The target is stromal cell-derived factor 2-like protein (SDF2) from Arabidopsis thaliana.

Target sequence: VEITYGSAIKLMHEKTKFRLHSHDVPYGSGSGQQSVTGFPGVVDSNSYWIVKPVPGTTEKQGDAVKSGATIRLQHMKTRKWLHSHLHASPISGNLEVSCFGDDTNSDTGDHWKLIIEGSGKTWKQDQRVRLQHIDTSGYLHSHDKKYQRIAGGQQEVCGIREKKADNIWLAAEGVYLPLNE

Starting antibody Fv, numbered sequentially along each chain: VH: EVQLVESGGDLVQPGRSLRLSCAASGFQFSNYWMSWVRQAPGKGLEWVANIKQEGSIKYYPDSVKGRFTISRDNAKNSLYLQMNSLRVEDTALYYCARETELDYGMDVWGQGTLVTVSS VL: DVLMTQSPLSLPVTPGEPASISCRSSQSIVHSQGYTYLEWYLQKPGQSPQLLIYRVSYRNSGVPDRFSGSGSGTDFTLKISRVEAEDVGVYYCMQGTHWPYTFGQGTKVEIK

The predicted pose of the binder on its target:
């Protein structure tokens, strides 16, 4: 199934099977922006991300997302953009990944390069991809470091500049909009 | 603004019951674990209960276990503490506080409601 | 229960000078994944407690950088590099690694 602009998808961390998650709980350190974590459950309304083009480009709803495209990911419930910057992440001290902005406010900190592993030309469900943040060069990353103070903890999500197995994500569950010609 | 407001504190006799409430506003209440912490007059802080976001998991110290019950109603943005078999040593200012799975500790506190247990 | 012991219990300070508060736990508060859930709270006169430091050394949002936390295992320290008049109050350490959560006795910081 093709991932198209406008699709609402869950991003599953390949190694741990946790899904990219956010809600209106801000970080207590770093930027103070809305937190982004890995969530252990499959059924989670806060794990949907809408694939959007960068403003001022020609891509439209239903277009396939090409390898190497710069995209934005909007958190469906809060309408904020997946974001990164030079603040330190809470557990590992890597690059903080947050949600920032709203429907009308987005900046270059919301821009991610889609990197398809292997020979694929367009983004498809279950395909191994990386998301590299444009401004910091950090790859969207997660690992087995959890917020563990309270049982059933979520994983830290951060950015790192090194290409590693823990920056591989798959488009999992979602509402995939029909492909345009 | 993020706000927690406790109510229901009163003067009661030993052996009686009392129910405290905490009204939350300015944040998504259902996203947070909630705690009760008490402070006896002129004394330090004592944690007395917490409850998971959907209410399925609750913890208590031995000093109140079996007598106190924490509960929440997410539709009303409200946290409760049912206190049974009250003792003089339960006399305290009772605070509600929010906490999170992100290991922030208890980052927002109410102003407290005073419970006095005396004959 | 983990006993948290603070010292000193009373700390008179002169504004502009450093202050240091010790907190010791009766057993290790290092969680099984290696994280330490040690927090510091300040209760200013007539106010509710406020979170200063979590996980030993991370400042809560809005907390001035003159506050710093350190330590490991069973021994922890809160430092104020230059005390200001608004820093007076009672400081509590708390461990959140083991049930139940337990606070230290408190350290009263006041201007001499």
């Amino acid at each position: 199934v093709e991932i198209t602009y406008g699709s609402a998808i869950k991003l599953m961390h390949e190694k741990t099977k946790f899904r990219l998650h956010s809600h209106d709980v801000p970080y207590g350190s770093g930027s103070g922006q809305q937190s982004v974590t890995g969530f252990p459950g499959v059924v989670d309304s806060n794990s949907y991300w809408i694939v959007k083009p960068v403003p001022g480009t020609t891509e439209k709803q239903g277009d396939a997302v090409k390898s190497g495209a710069t995209i934005r990911l909007q958190h469906m419930k809060t309408r904020k953009w997946l974001h990164s910057h030079l603040h330190a992440s809470p557990i590992s001290g890597n690059l903080e990944v947050s949600c920032f902005g709203d429907d009308t406010n987005s900046d270059t900190g919301d821009h991610w390069k889609l990197i398809i592993e292997g020979s694929g030309k367009t983004w498809k469900q279950d395909q191994r991809v990386r998301l590299q943040h444009i401004d910091t060069s950090g790859y969207l990353h997660s690992h087995d470091k959890k917020y563990q103070r309270i049982a059933g903890g979520q994983q830290e999500v951060c950015g790192i500049r090194e290409k590693k197995a823990d920056n591989i994500w798959l488009a999992a569950e979602g509402v995939y909009l029909p492909l345009n010609e | 603004e993020v706000q927690l407001v406790e109510s229901g504190g009163d003067l009661v006799q030993p052996g009686r019951s009392l129910r405290l409430s905490c009204a939350a506003s300015g944040f998504q209440f259902s996203n947070y674990w909630m705690s009760w912490v008490r402070q006896a007059p002129g004394k330090g802080l004592e944690w007395v209960a917490n409850i998971k976001q959907e209410g399925s998991i609750k913890y208590y110290p031995d000093s109140v276990k079996g007598r106190f019950t924490i509960s929440r109603d997410n539709a009303k943005n409200s946290l409760y503490l049912q206190m049974n078999s009250l003792r003089v040593e339960d006399t305290a200012l009772y605070y509600c506080a929010r906490e999170t799975e992100l290991d922030y500790g208890m980052d927002v506190w109410g102003q407290g409601t005073l419970v006095t247990v005396s004959s | 229960d983990v006993l948290m012991t603070q010292s000193p219990l009373s700390l008179p300070v002169t504004p502009g000078e450093p202050a240091s508060i010790s907190c010791r736990s009766s057993q290790s508060i290092v969680h099984s994944q290696g994280y330490t859930y040690l927090e510091w709270y300040l209760q200013k006169p007539g106010q509710s407690p406020q979170l200063l430091i979590y996980r030993v050394s991370y400042r809560n949002s809005g907390v001035p950088d003159r506050f710093s936390g350190s330590g490991s295992g069973t021994d922890f320290t809160l430092k104020i590099s230059r005390v200001e008049a608004e820093d007076v109050g009672v400081y509590y350490c708390m461990q959140g690694t083991h049930w139940p959560y337990t606070f230290g006795q408190g350290t009263k910081v006041e201007i001499k």

All structures and binding outcomes here are computed predictions, not measurements.

## Light Y35K + Y54D

Light Y35K + Y54D is likely detrimental to binding relative to the parent, here the starting design. Charged residues replace tyrosines in CDR-L1 and the framework. Neither antibody can be placed reliably on the target, so no contacts explain the drop. The parent stays.

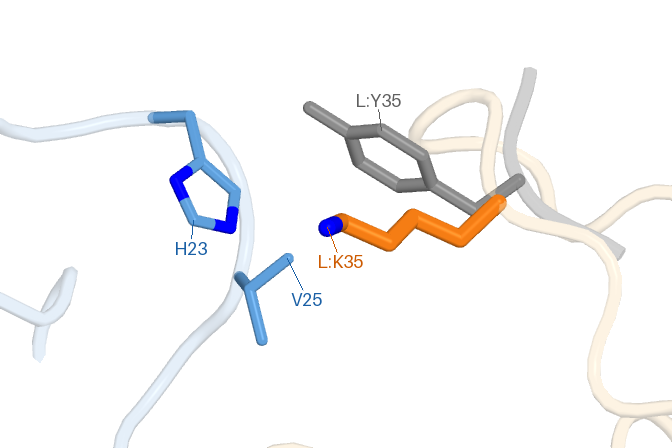
Light Y35K with target His23 and Val25, the parent overlaid on the mutant's pose (old side chain gray, new one orange, target residues blue). Dashes in these pictures mark polar contacts in a single prediction; a bond that most other predictions lack is treated as absent in the text.

## Light Q33L

Carrying light Q33L, the antibody probably binds no differently from the parent. A hydrophobic side chain at this CDR-L1 position leaves the binding mode unresolved, and the mutation is not kept.

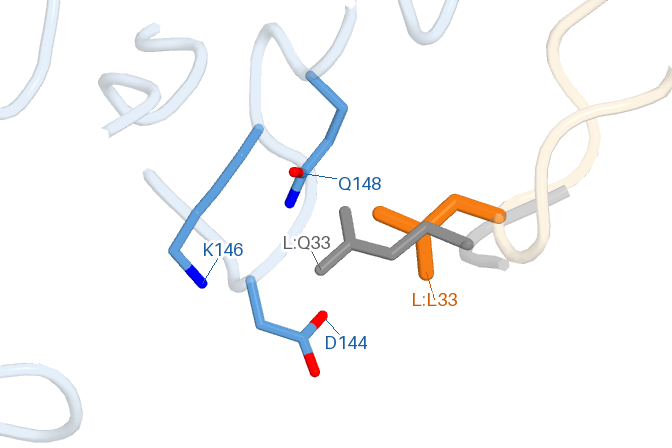
Light Q33L with target Asp144, Lys146 and Gln148.

## Heavy N31V + light Q33S

Predicted affinity is maintained in the heavy N31V + light Q33S mutant. Valine replaces an amide in CDR-H1 and serine shortens the CDR-L1 side chain, but there is still no trustworthy pose to interpret. Both are dropped.

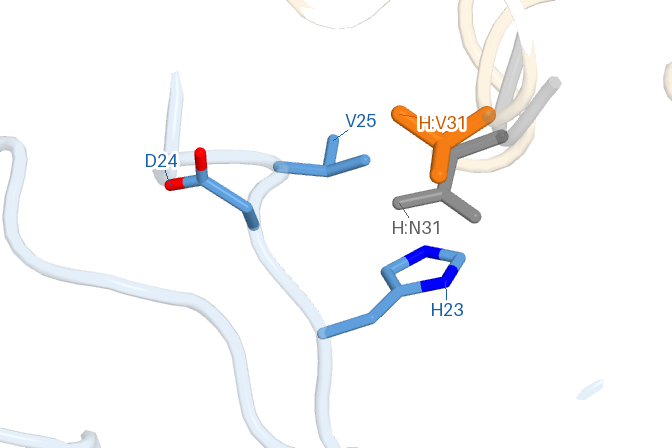
Heavy N31V with target His23, Asp24 and Val25.

## Heavy Q28T + light Q33E

Heavy Q28T + light Q33E is likely a large benefit to binding over the parent. The complex is now well defined: heavy Thr28 in CDR-H1 hydrogen-bonds to target Asp24, and light Glu33 rests against target Gln148.

Threonine's hydroxyl is a good donor for a carboxylate, and glutamate may suit a target loop carrying Lys145, Lys146 and Arg149. Since the mutations arrive together, neither can claim the gain alone. This mutant becomes the parent.

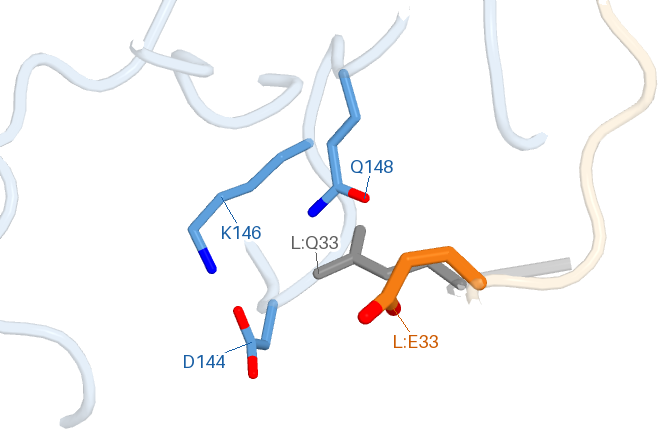
Light Q33E with target Asp144, Lys146 and Gln148.

## Heavy T100M

With heavy T100M, the antibody is probably a much weaker binder than the parent. Heavy Thr100 in CDR-H3 only grazes target Val25 and Ile150, yet with methionine the pose becomes uncertain. Despite those hydrophobic neighbours, a long nonpolar side chain may disturb the CDR loop. Threonine stays.

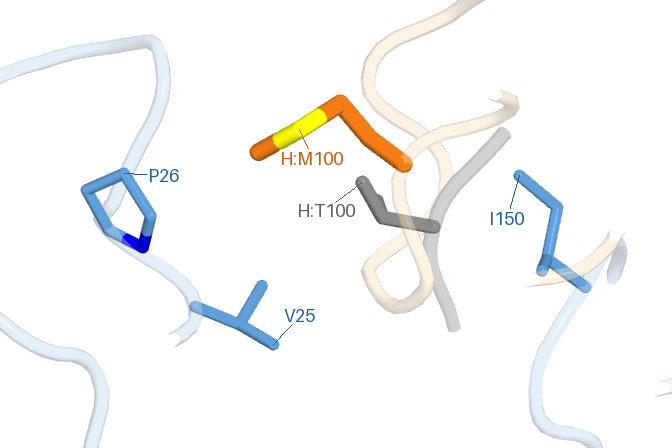
Heavy T100M with target Val25, Pro26 and Ile150.

## Heavy E99Q

The heavy E99Q mutant's predicted affinity falls sharply. In the parent, Glu99 of CDR-H3 forms a salt bridge with target Arg149, while the mutant has no dependable pose. Glutamine is about the same size but neutral, which suggests that the charge is what matters. The mutation is discarded.

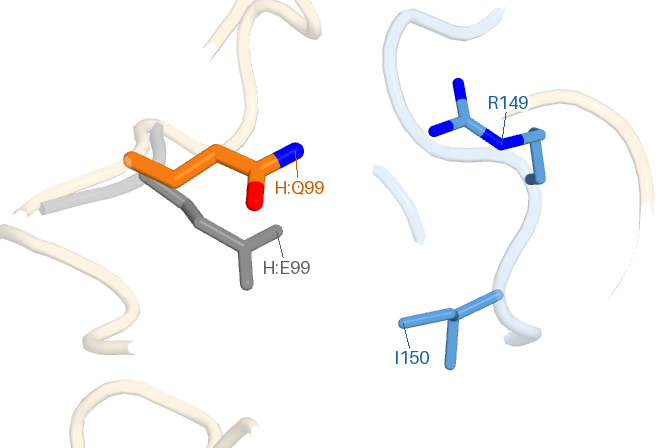
Heavy E99Q with target Arg149 and Ile150.

## Light E33Q + Y54M

Relative to the parent, light E33Q + Y54M is likely very harmful to binding. The parent's light Glu33 lies against target Gln148, and its framework Tyr54 hydrogen-bonds to target Ser29. The mutant cannot be placed with confidence. The lost charge, the lost tyrosine or both could be responsible, and neither mutation is kept.

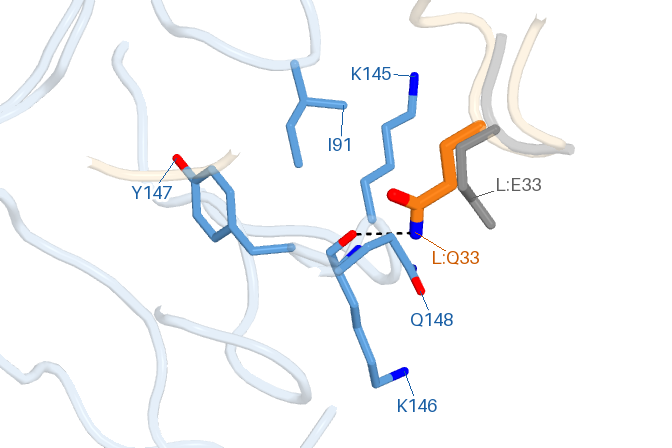
Light E33Q, with the parent overlaid on the mutant's pose, showing target Ile91 and Lys145 through Gln148.

## Heavy T100H

Carrying heavy T100H, the antibody probably binds about as well as the parent. Where threonine brushes target Val25 and Ile150, histidine hydrogen-bonds to the backbone of target Pro26.

Other contacts shift too. Heavy Asn31 gains a hydrogen bond to the target's Asp24 backbone, but heavy Tyr104 loses one to the target's Gly28 backbone, and heavy Leu102 comes off target Val25. Gains and losses plausibly cancel, and the parent stays.

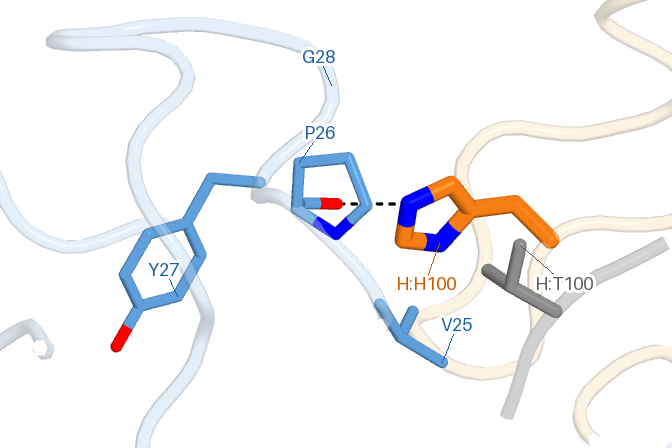
Heavy T100H with target Val25, Pro26, Tyr27 and Gly28.

## Heavy T100N

Predicted affinity increases with heavy T100N. Asparagine skims target Val25 and Ile150 as threonine does, adding only a faint contact with target Pro26, so the contacts don't really explain the gain. Taken with methionine and histidine, the result suggests that a compact polar residue suits the shape of CDR-H3. This is the new parent.

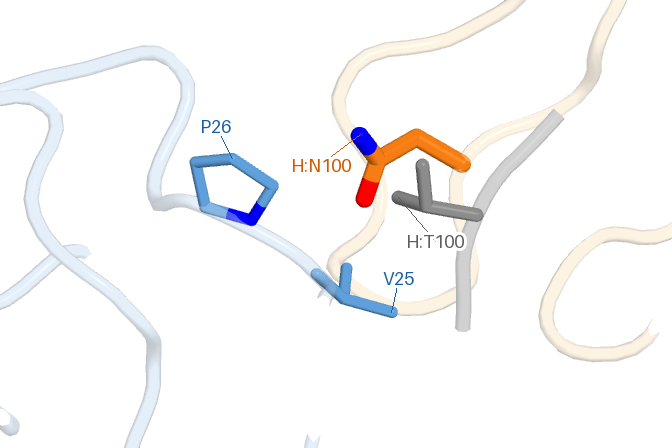
Heavy T100N with target Val25 and Pro26.

## Light N60K

Light N60K is likely neutral for binding relative to the parent. At this CDR-L2 position, lysine reaches target Gly28 only marginally, just as asparagine does. Light Ser61 gains hydrogen bonds to the target backbone at Gly28 and Ser29, while light His31 and Tyr101 lose packing against target Gln148 and Arg149, respectively. It looks like an even trade, and lysine is not carried forward.

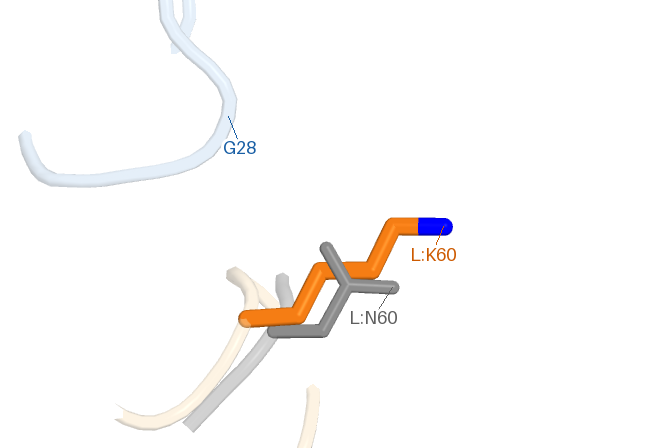
Light N60K with target Gly28.

## Light R55Q

With light R55Q, the antibody probably binds far more weakly than the parent. Arg55 in CDR-L2 hydrogen-bonds to the backbone of target Pro90, and glutamine leaves no convincing pose. Proline's backbone offers only an acceptor, its carbonyl, and the shorter, neutral glutamine may be unable to serve it as well. Arginine stays.

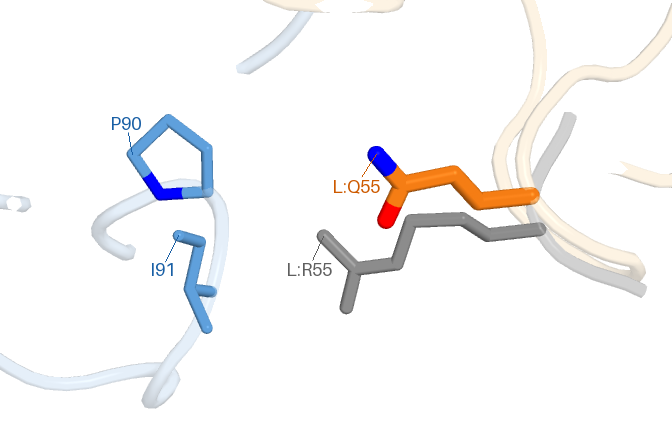
Light R55Q with target Pro90 and Ile91.

## Light N60Y

The light N60Y mutant's predicted affinity rises above the parent's. Tyrosine turns asparagine's glancing contact with target Gly28 into real packing. Glycine leaves its backbone exposed, and a flat ring may cover it better than asparagine or lysine can.

New packing also appears between heavy Thr28 and target Asp24, light Glu39 and target Arg149, and light Ser61 and target Gly28. The mutant takes over as parent.

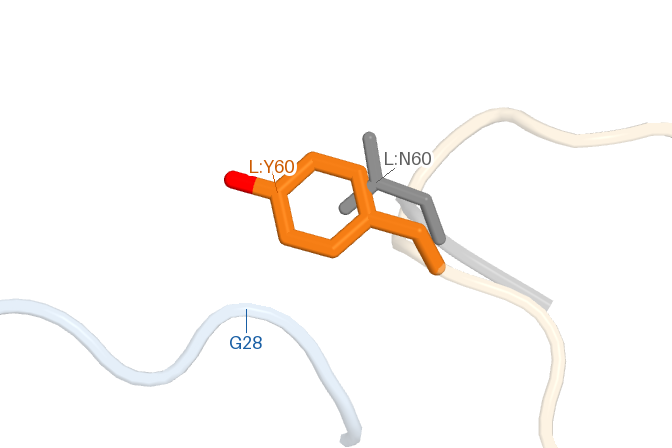
Light N60Y with target Gly28.

## Heavy N100F + light Y101Q

Heavy N100F + light Y101Q is likely strongly detrimental to binding relative to the parent. Heavy Asn100 has little contact with the target, whereas light Tyr101 in CDR-L3 both hydrogen-bonds to target Arg149 and lies against it. The mutant's placement is unreliable. Losing that tyrosine could be enough, but phenylalanine also repeats the nonpolar bulk of heavy T100M, so the blame can't be assigned. Both are dropped.

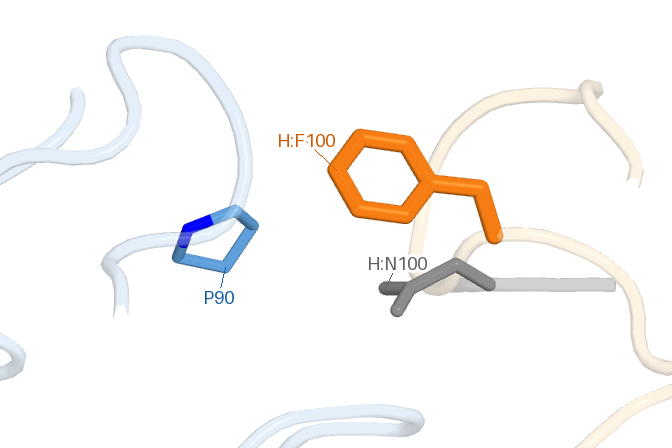
Heavy N100F, with the parent overlaid on the mutant's pose, showing target Pro90.

## Light R55I

Carrying light R55I, the antibody is probably a much weaker binder than the parent. Isoleucine's side chain cannot replace arginine's hydrogen bond to the target's Pro90 backbone, and the pose is again undefined. Together with the glutamine result, this points to a need for arginine's reach, charge or both. The parent stays.

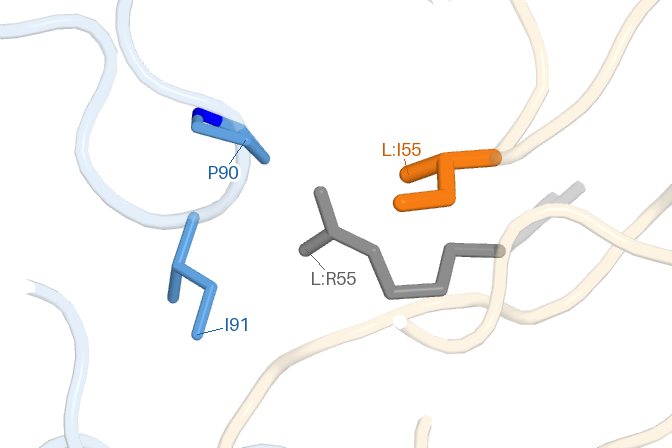
Light R55I with target Pro90 and Ile91.

## The resulting design and what SDF2 favors

The best design carries heavy Q28T + T100N and light Q33E + N60Y. It is predicted to bind far better than the start, with a confidently modelled interface.

Final sequence: VH: EVQLVESGGDLVQPGRSLRLSCAASGFTFSNYWMSWVRQAPGKGLEWVANIKQEGSIKYYPDSVKGRFTISRDNAKNSLYLQMNSLRVEDTALYYCARENELDYGMDVWGQGTLVTVSS VL: DVLMTQSPLSLPVTPGEPASISCRSSQSIVHSEGYTYLEWYLQKPGQSPQLLIYRVSYRYSGVPDRFSGSGSGTDFTLKISRVEAEDVGVYYCMQGTHWPYTFGQGTKVEIK

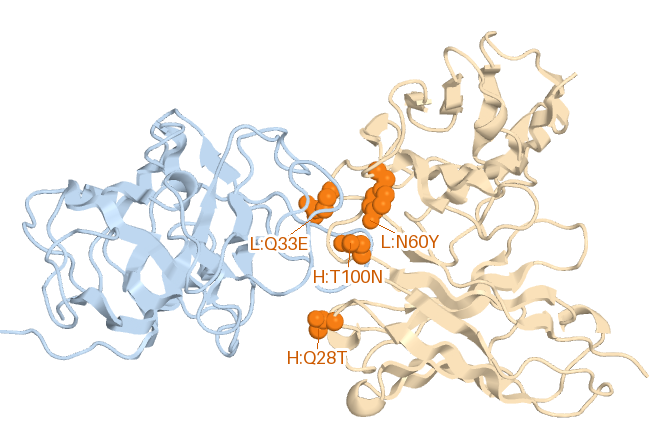
The final complex, with the target pale blue, the antibody pale orange and side chains that differ from the start as orange spheres.

The predictions favor surrounding target Arg149 with acids and tyrosines. Heavy Glu99 and light Glu39 form salt bridges with it, heavy Asp103 hydrogen-bonds to its backbone, and light Tyr37 and Tyr101 flank it. Of these, only heavy Glu99 is tested alone, and it appears to need its charge.

Along target His23 to Ser29, they favor hydrogen bonds and aromatic cover: heavy Thr28 at target Asp24, heavy Tyr104 across target Tyr27 to Ser29, and light Tyr60 on target Gly28. They also favor a long donor, light Arg55, for the target's Pro90 backbone, and a compact polar asparagine at heavy 100. Heavy Thr28 and light Glu33 are best kept together, since their predicted benefit is only seen as a pair.

For predicted binding, avoid neutralizing heavy Glu99, shortening light Arg55 or putting a bulky nonpolar residue at heavy 100.